# Nanobody variants against a Streptomyces GNAT acetyltransferase

The target is a GNAT family N-acetyltransferase from Streptomyces.

Target sequence: MEIRKGSAADIPAIVGLFDGAMEWLVSQGRTGQWGERPWSQRPRAVAMVEEYVAKGVPWIAETDGIPVGTLTLSEGPGSYVEPAGEPERYVHLLAARHGSGAGAALLAHAVQETRRAGIPLLRVDCYAGDDGKLVAFYEANGFVRTEAFIGPDGVWPGQVLARRV

Starting nanobody, numbered sequentially along the chain rather than by an antibody scheme: QVQLQESGGGLVQPGGSLRLSCAASGFTFSDYSMSWVRQAPGEGREWVSVIQWDGDRTYYVDSVKGRFTIARDNVKNTLYLLMDSLKSDDTAVYYCAKATRPSKSGSPLYWGQGTQVTVSS

Co-folded model of the target and the binder:
């Protein structure tokens, strides 16, 4: 598995990874995180991906030249979270093919990029529903819970997590 | 100044019921999503329930689905949590929490003072 710097040209692959991850979540009865409709069929979801990719640095995990995961690394959270009050890096748009190990590999890469930048703080936020399954994934990857938030739809339970790097 | 005042906690036996209230002031209540969050002794805060600004949509953590009901009265500026079939695991301080920004923007939370719920035989 190789991780490469992406660009706007990778947006179709990024959206495809979200579609695939969402299909897997739906097969598990989990529809609260990203809904049931493929992001490729939702212009607002595609526009959101475009905005994050334009403002940050997308990274693509590949196996045999095939994208298996992505994240976008930026300098701060979306408007729904307070900035840390110190220099930080922030993970957005993490998606990985189920069972690929790309999620953990991409987080390790984000830690390396944060260290290379001389920045001591890496943060992320995620859906806190499904009995905290996604929160537990980040905790297993060295992140600790900080503040909670409500997502843009007004009911999405959100959790910010932080890792000192 | 935003104020959130929880009430209605107390000591109750397993299987019992309580109604928590949160009186809100200092903001236009009907513009903001509201939530209940709880904290058991020695544990972090955990989500209980969220209700959209107009009451149209709700979220419940799986452990309370079918037992707890979140409701809001936008005329009286009051948030409620109706708790039925209480279990010892529901023992916690329950906080009313407000989205800090109005609808459609996602936001951090503003916390109330909390009210103690104790479920003990």
């Amino acid at each position: 598995m190789e991780i490469r710097k992406g660009s706007a040209a990778d947006i179709p692959a990024i959206v495809g990874l979200f579609d695939g991850a969402m299909e897997w979540l739906v097969s598990q009865g989990r529809t609260g995180q990203w809904g049931e409709r493929p992001w490729s069929q939702r212009p607002r979801a595609v526009a959101m991906v475009e905005e994050y990719v334009a403002k940050g640095v997308p990274w693509i995990a590949e196996t045999d030249g095939i994208p298996v995961g992505t994240l976008t690394l930026s300098e701060g959270p979306g408007s729904y979270v307070e900035p840390a009050g110190e220099p930080e890096r922030y993970v957005h748009l993490l998606a990985a093919r189920h069972g690929s190990g790309a999620g953990a590999a991409l987080l390790a890469h984000a830690v390396q990029e944060t260290r290379r930048a001389g920045i001591p703080l890496l943060r992320v936020d995620c859906y806190a529903g499904d009995d905290g399954k996604l929160v537990a994934f980040y905790e297993a990857n060295g992140f600790v819970r900080t503040e909670a938030f409500i997502g843009p739809d007004g009911v999405w339970p959100g959790q910010v997590l932080a890792r000192r790097v | 100044q935003v104020q959130l005042q929880e009430s209605g906690g107390g000591l109750v036996q397993p299987g019992g019921s309580l109604r928590l209230s949160c009186a809100a002031s200092g903001f236009t209540f009907s513009d903001y999503s509201m939530s209940w969050v709880r904290q058991a002794p020695g544990e972090g805060r955990e989500w209980v329930s969220v209700i959209q600004w107009d009451g149209d949509r709700t979220y419940y953590v799986d452990s309370v689905k079918g037992r707890f009901t979140i409701a809001r009265d936008n005329v009286k500026n009051t948030l409620y949590l109706l708790m039925d079939s209480l279990k010892s695991d529901d023992t916690a301080v329950y906080y009313c929490a407000k989205a800090t920004r109005p609808s459609k923007s996602g936001s951090p939370l503003y916390w109330g003072q909390g009210t103690q719920v104790t479920v003990s035989s």

All structures and binding outcomes here are computed predictions, with no measurements behind them.

1. Suppose someone swaps Q52N into CDR2 of the starting nanobody. Is that a predicted upgrade for binding? Yes, an upgrade. Q52 hydrogen-bonds to the backbone of target D153 and rests against V155, whereas the shorter N52 only grazes target G154 and V155. Binder S33 and W53 also lose their packing against this loop, so the contacts do not explain the gain. The Q52N variant becomes the template, the best design so far, on which further changes are made.

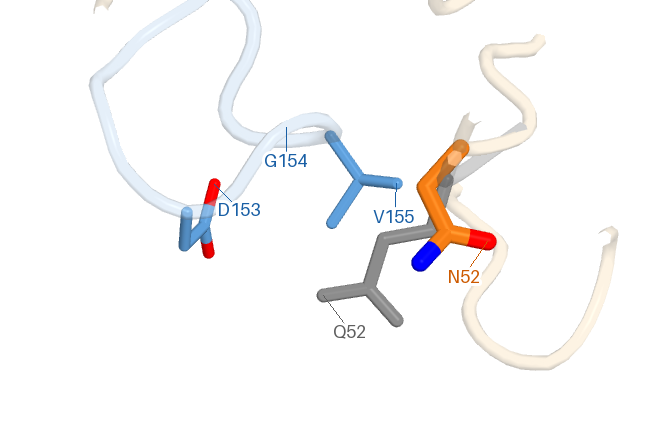
Q52N beside target D153, G154 and V155, with the old side chain gray, the new one orange and the target's residues blue. The close-ups each come from a single predicted structure, whose polar contacts are dashed; a bond that most other predictions lack is treated as absent in the text.

2. Suppose N52L, R57Q and Y59F are present. Is the nanobody predicted to become a poorer binder? Yes, a far poorer one. In the template, binder R57 forms a salt bridge with target D153, and binder Y59 lies against target G129, V155 and P157. The variant cannot be placed reliably on the target. Losing the arginine's charge, the tyrosine's hydroxyl or the small polar side chain at 52 could each matter, but the trial does not separate them.

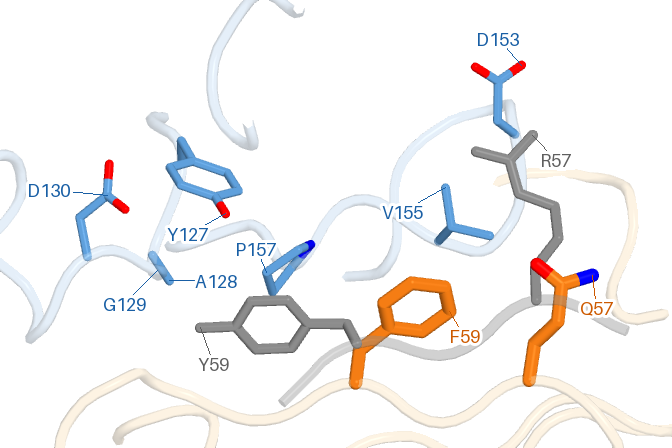
Y59F and R57Q, with target residues including G129, D130, D153, V155 and P157.

3. Someone claims that the L109T variant is a better binder than the template. Agree or disagree? Disagree; it is predicted to bind far worse. L109, in CDR3, covers A148 and I150 on a target strand, and with threonine there the model finds no convincing bound position. Threonine is shorter and more polar, so it probably cannot cover this nonpolar patch as leucine does. The template keeps L109.

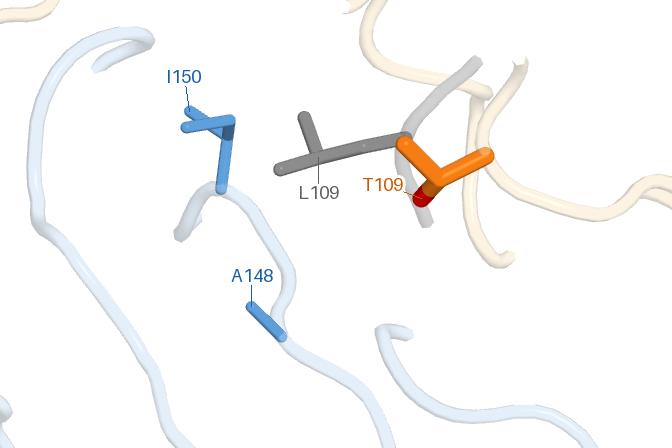
L109T next to target A148 and I150.

4. Is it true that V50M, N52S and T58V together would impair recognition of the target? True, predicted recognition is severely impaired. Binder V50 sits against target I150 and V155, while binder N52 and T58 make only glancing contact. No dependable complex emerges for the variant. A long methionine may fit poorly where the compact valine sits, although either of the other changes could share the blame.

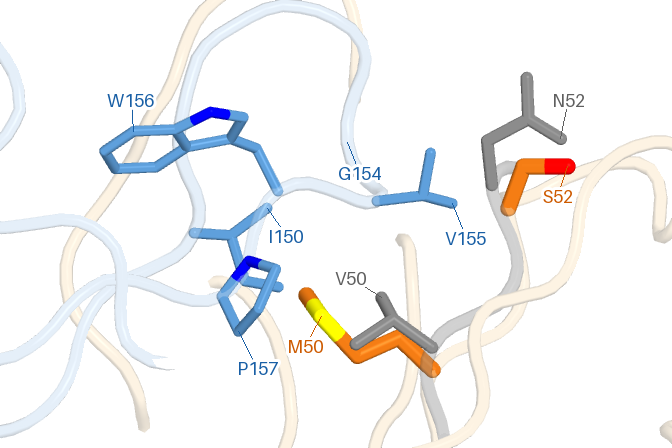
V50M and N52S near target I150 and the stretch from G154 to P157.

5. Suppose R57I, S107R and P108I are swapped in. Would that be an upgrade for modelled binding? No, a large downgrade. The template has a salt bridge from binder R57 to target D153 and a backbone-to-backbone hydrogen bond from binder S107 to target I150, while binder P108 only skims the surface. The variant has no trustworthy placement. Crowding by arginine at the backbone pairing is one possible cause, alongside the lost charge at 57 and the lost rigidity of proline.

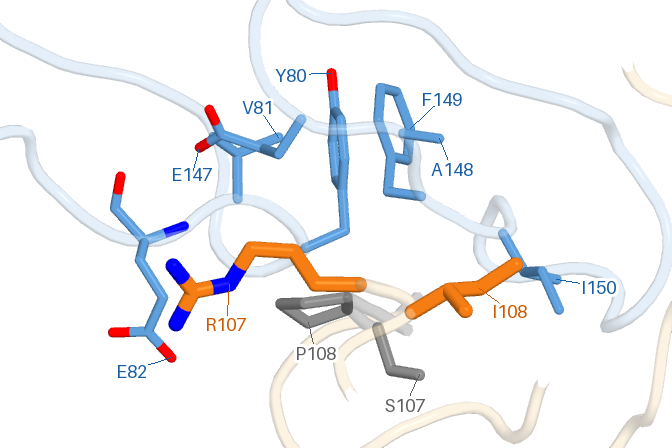
S107R and P108I, with the variant laid onto the earlier design's pose, near target Y80 to E82 and E147 to I150.

6. With Y59H present, would this nanobody be expected to bind more poorly? Yes, much more poorly. Binder Y59 spans target G129, V155 and P157, and with histidine in its place the binding position becomes uncertain. Histidine keeps an aromatic ring but is smaller and more polar, which suggests that the site needs more of tyrosine's reach and surface. Y59 stays.

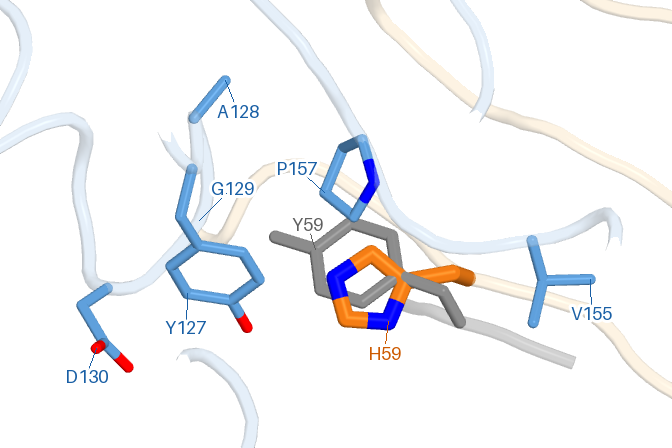
Y59H among target Y127 to D130, V155 and P157.

7. The variant carrying R101L, K104W and P108I is said to bind better than the template. Agree or disagree? Disagree; its computed binding is worse. Binder R101 hydrogen-bonds to the backbone of target S79 and forms a salt bridge with E82, whereas L101 makes no lasting contact. W104, like the lysine, only brushes target P152. I108 gains packing against target E82, E147 and F149, and binder L109 gains a backbone hydrogen bond with target A148. The loss of the arginine's polar contacts plausibly outweighs these gains, though R101L is not tested alone.

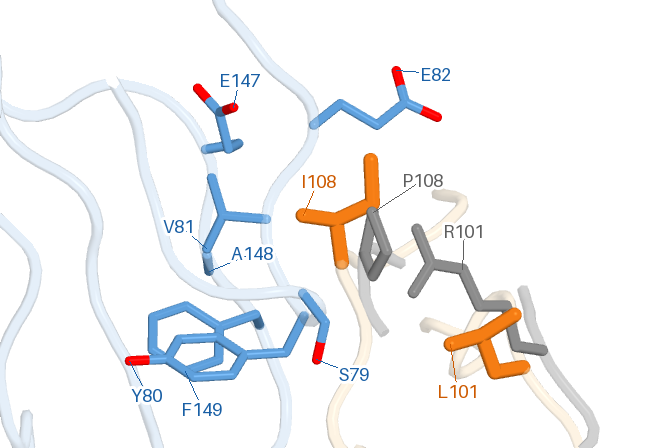
P108I and R101L beside target S79 to E82 and E147 to F149.

8. Someone states that G106I would impair recognition of the target. True? Not true; predicted recognition stays about steady. Binder G106 lightly meets target Y80, I150, G151 and P152, and isoleucine makes fuller contact with Y80, F149, G151 and P152. Meanwhile, binder R101 loses its hydrogen bond to the backbone of target S79. The gain and loss may cancel, and the template still carries only Q52N.

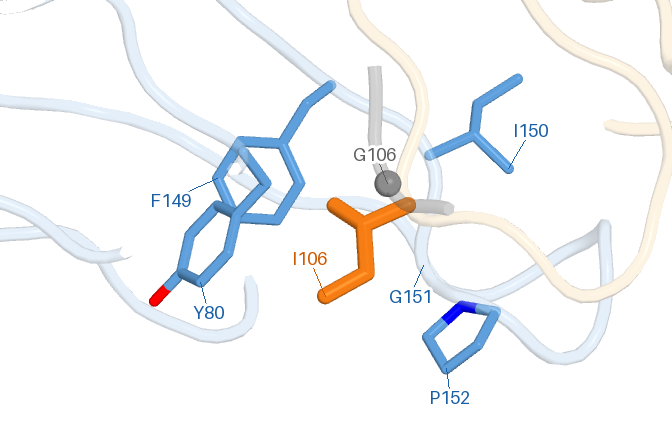
G106I with target Y80 and F149 to P152.

9. Suppose someone swaps in Y59L. Is that an upgrade for predicted binding? No, a steep downgrade. Tyrosine's contacts with target G129, V155 and P157 give way to a complex that cannot be modelled with confidence. Leucine is hydrophobic but lacks both the flat ring and the hydroxyl. Taken with Y59H, this suggests that neither a smaller ring nor nonpolar character alone is enough here.

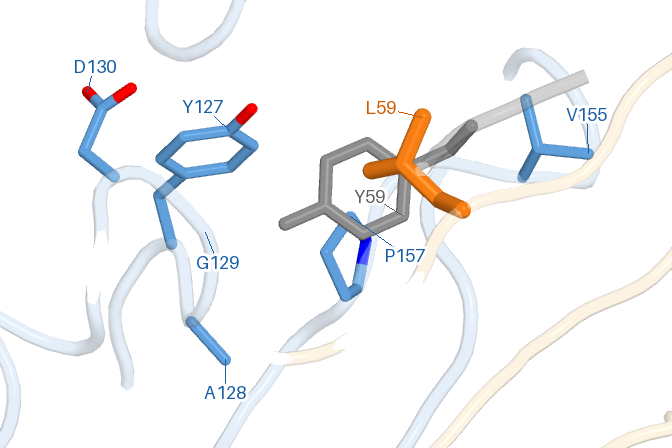
Y59L in the neighborhood of target G129, D130, V155 and P157.

10. Suppose the template carries R57D, T58Y and Y59G. Does it become a poorer binder in the model? Yes, a far poorer one, with no reliable bound arrangement. R57D puts a negative charge where arginine pairs with the negative target D153. Y59G removes the side chain that covers target G129, V155 and P157, and T58Y adds bulk where threonine scarcely reaches V155. The single changes at 59 suggest that losing that tyrosine could be enough, and charge repulsion may add to the damage.

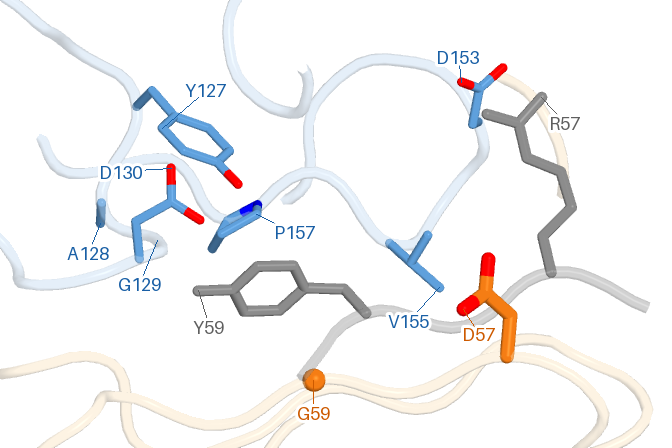
Y59G and R57D near target Y127 to D130, D153, V155 and P157.

11. Consider the claim that the V50I variant is a better binder than the template. Agree or disagree? Agree, it is predicted to bind better. Binder V50 contacts target I150 and V155, and isoleucine keeps both while also reaching P157. One extra carbon seems to fill this hydrophobic space more completely while preserving valine's branching next to the backbone. V50I joins Q52N in the template.

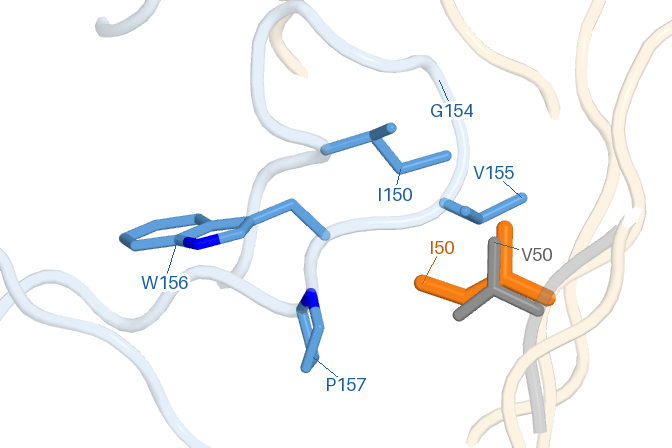
V50I facing target I150, G154, V155, W156 and P157.

12. Is it true that W53H, R57K and S107G would impair recognition? Not true; computed recognition improves. Neither W53 nor H53 holds a steady contact with the target. K57 stays against target V155 but lacks arginine's salt bridge and hydrogen bond with D153, and G107 keeps serine's backbone pairing with target I150. Binder D62 moves away from the like-charged target D131 and toward D130, which is also acidic. These contacts offer no clear explanation, and no single change can take the credit. All three enter the template.

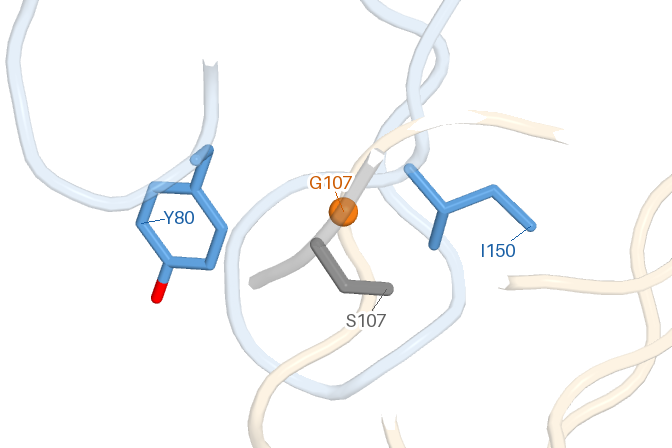
S107G beside target Y80 and I150.

13. Suppose K57R puts arginine back. Would that be a predicted upgrade? No, more of a wash. Binder K57 leans on target V155, and arginine adds packing against D153 without regaining the salt bridge. Either long, positive side chain appears to serve, which hints that the preceding gain owes more to W53H, S107G or both. The template keeps K57.

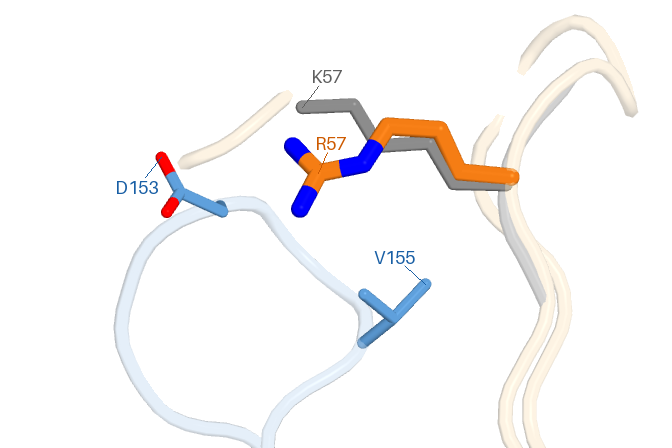
K57R with target D153 and V155.

14. Suppose K104M is present in CDR3. Is the nanobody expected to become a poorer binder? No, it is about as good as before. Binder K104 is in slight contact with target Y80 and D153. Methionine settles against D153, and binder D62 gains a backbone hydrogen bond with target D130. A nonpolar side chain probably earns little beside an aspartate, and the change is not carried forward.

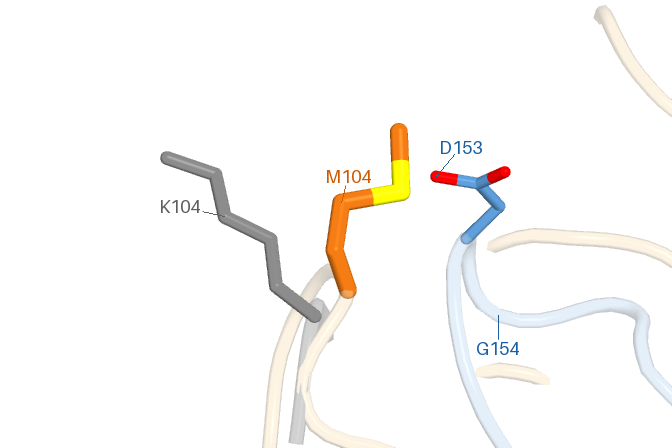
K104M near target D153 and G154.

15. Someone claims that the variant with T58A, A99L and G107K binds better than the template. Agree or disagree? Disagree; its modelled binding is far worse. A58 grazes target V155 as threonine does, and L99 makes fuller contact with target I150 than alanine does. However, K107 loses glycine's backbone pairing with I150, and the nanobody shifts. Binder R45 loses its backbone hydrogen bond to target R145, binder W47 loses its hold on target F149 and G158, and binder D62 approaches the like-charged target D131. Added bulk at 99 or 107 may push the partners out of alignment.

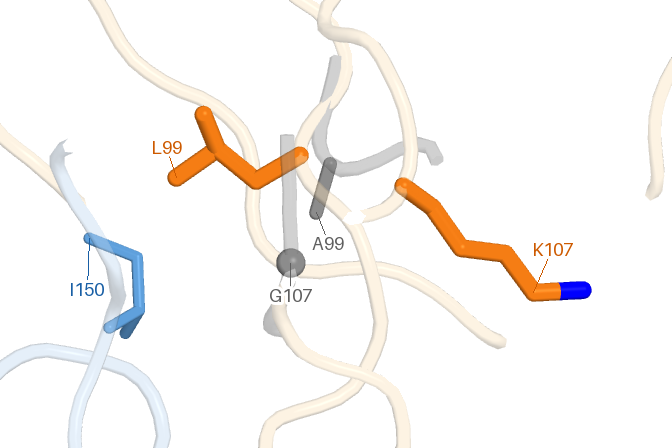
G107K and A99L near target I150, with the old binder laid onto the new pose.

16. Take the statement that I50L would impair recognition of the target. True? True, predicted recognition is impaired. Leucine touches the same target residues as isoleucine, namely I150, V155 and P157, and binder D62 even gains a salt bridge with target R30 and a backbone hydrogen bond with D130. The contacts therefore do not account for the decline. Leucine branches farther from the backbone than isoleucine or valine and may fit less snugly. I50 stays.

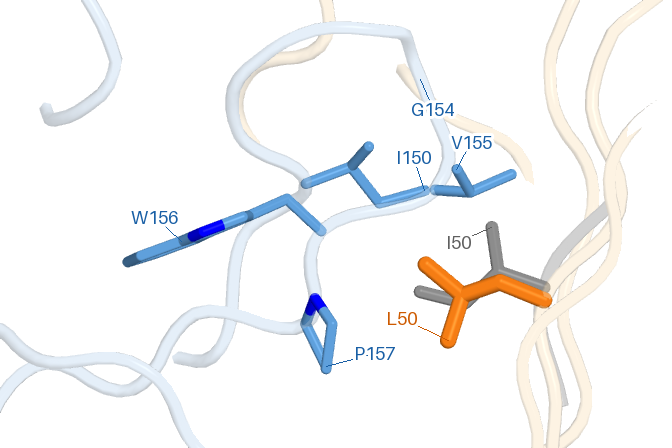
I50L alongside target I150 and G154 to P157.

17. Suppose someone swaps S33W into CDR1. Is that an upgrade for computed binding? No, a major downgrade. The small binder S33 hydrogen-bonds to the backbone of target G154, and the tryptophan variant finds no credible position on the target. So close to the target's backbone, there is probably no room for a large double ring, and the serine hydroxyl is lost too. The template is unchanged.

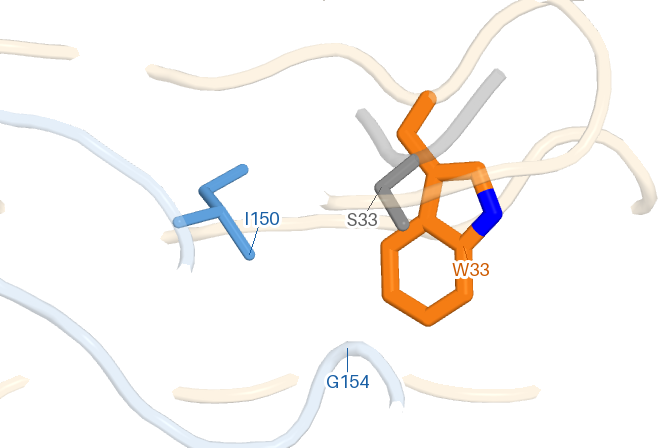
S33W next to target I150 and G154.

The best design overall is the template from trial 12, which carries V50I, Q52N, W53H, R57K and S107G. It is predicted to bind far better than the starting nanobody, and its interface is modelled with confidence.

Final sequence: QVQLQESGGGLVQPGGSLRLSCAASGFTFSDYSMSWVRQAPGEGREWVSIINHDGDKTYYVDSVKGRFTIARDNVKNTLYLLMDSLKSDDTAVYYCAKATRPSKSGGPLYWGQGTQVTVSS

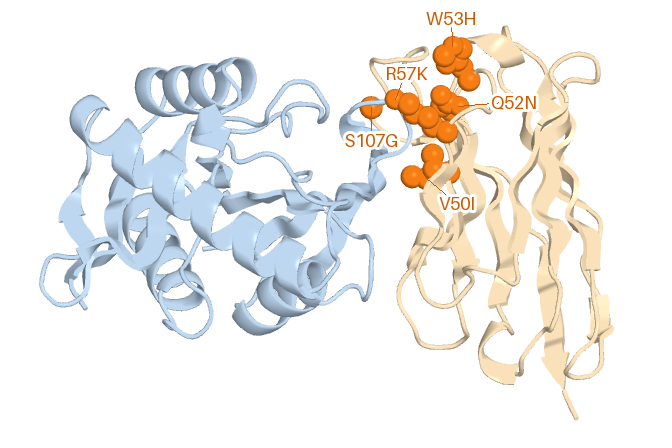
The whole final complex, with the target pale blue, the binder pale orange and the side chains that differ from the start as orange spheres.

The predictions favor a binder that covers the target's nonpolar patch of A148, F149, I150, V155 and P157 with closely fitting side chains. Binder W47, I50, Y59 and L109 do this work. At 50, isoleucine does better than valine or leucine, and at 109, leucine does far better than threonine. At 59, tyrosine is strongly favored over histidine and leucine, and in the final model it also hydrogen-bonds to the backbone of target D130.

Around that patch, the favored design makes hydrogen bonds to the target's backbone, from binder S33 to G154, W47 to G158, R101 to S79 and G107 to I150. Binder R101 also pairs with target E82, and binder R45 has a backbone hydrogen bond to target R145. Small residues appear to suit 33 and 107, and arginine appears to suit 101, though the evidence at 101 and 107 comes from combined changes. Asparagine is preferred to glutamine at 52, and either lysine or arginine serves at 57.

Extra hydrophobic contact at binder 104 or 106 brings no clear predicted benefit. The predictions argue against bulk where the two backbones come close, against replacing Y59 or L109 with the smaller residues tried, and against giving up established polar contacts for more packing at the edge of the site.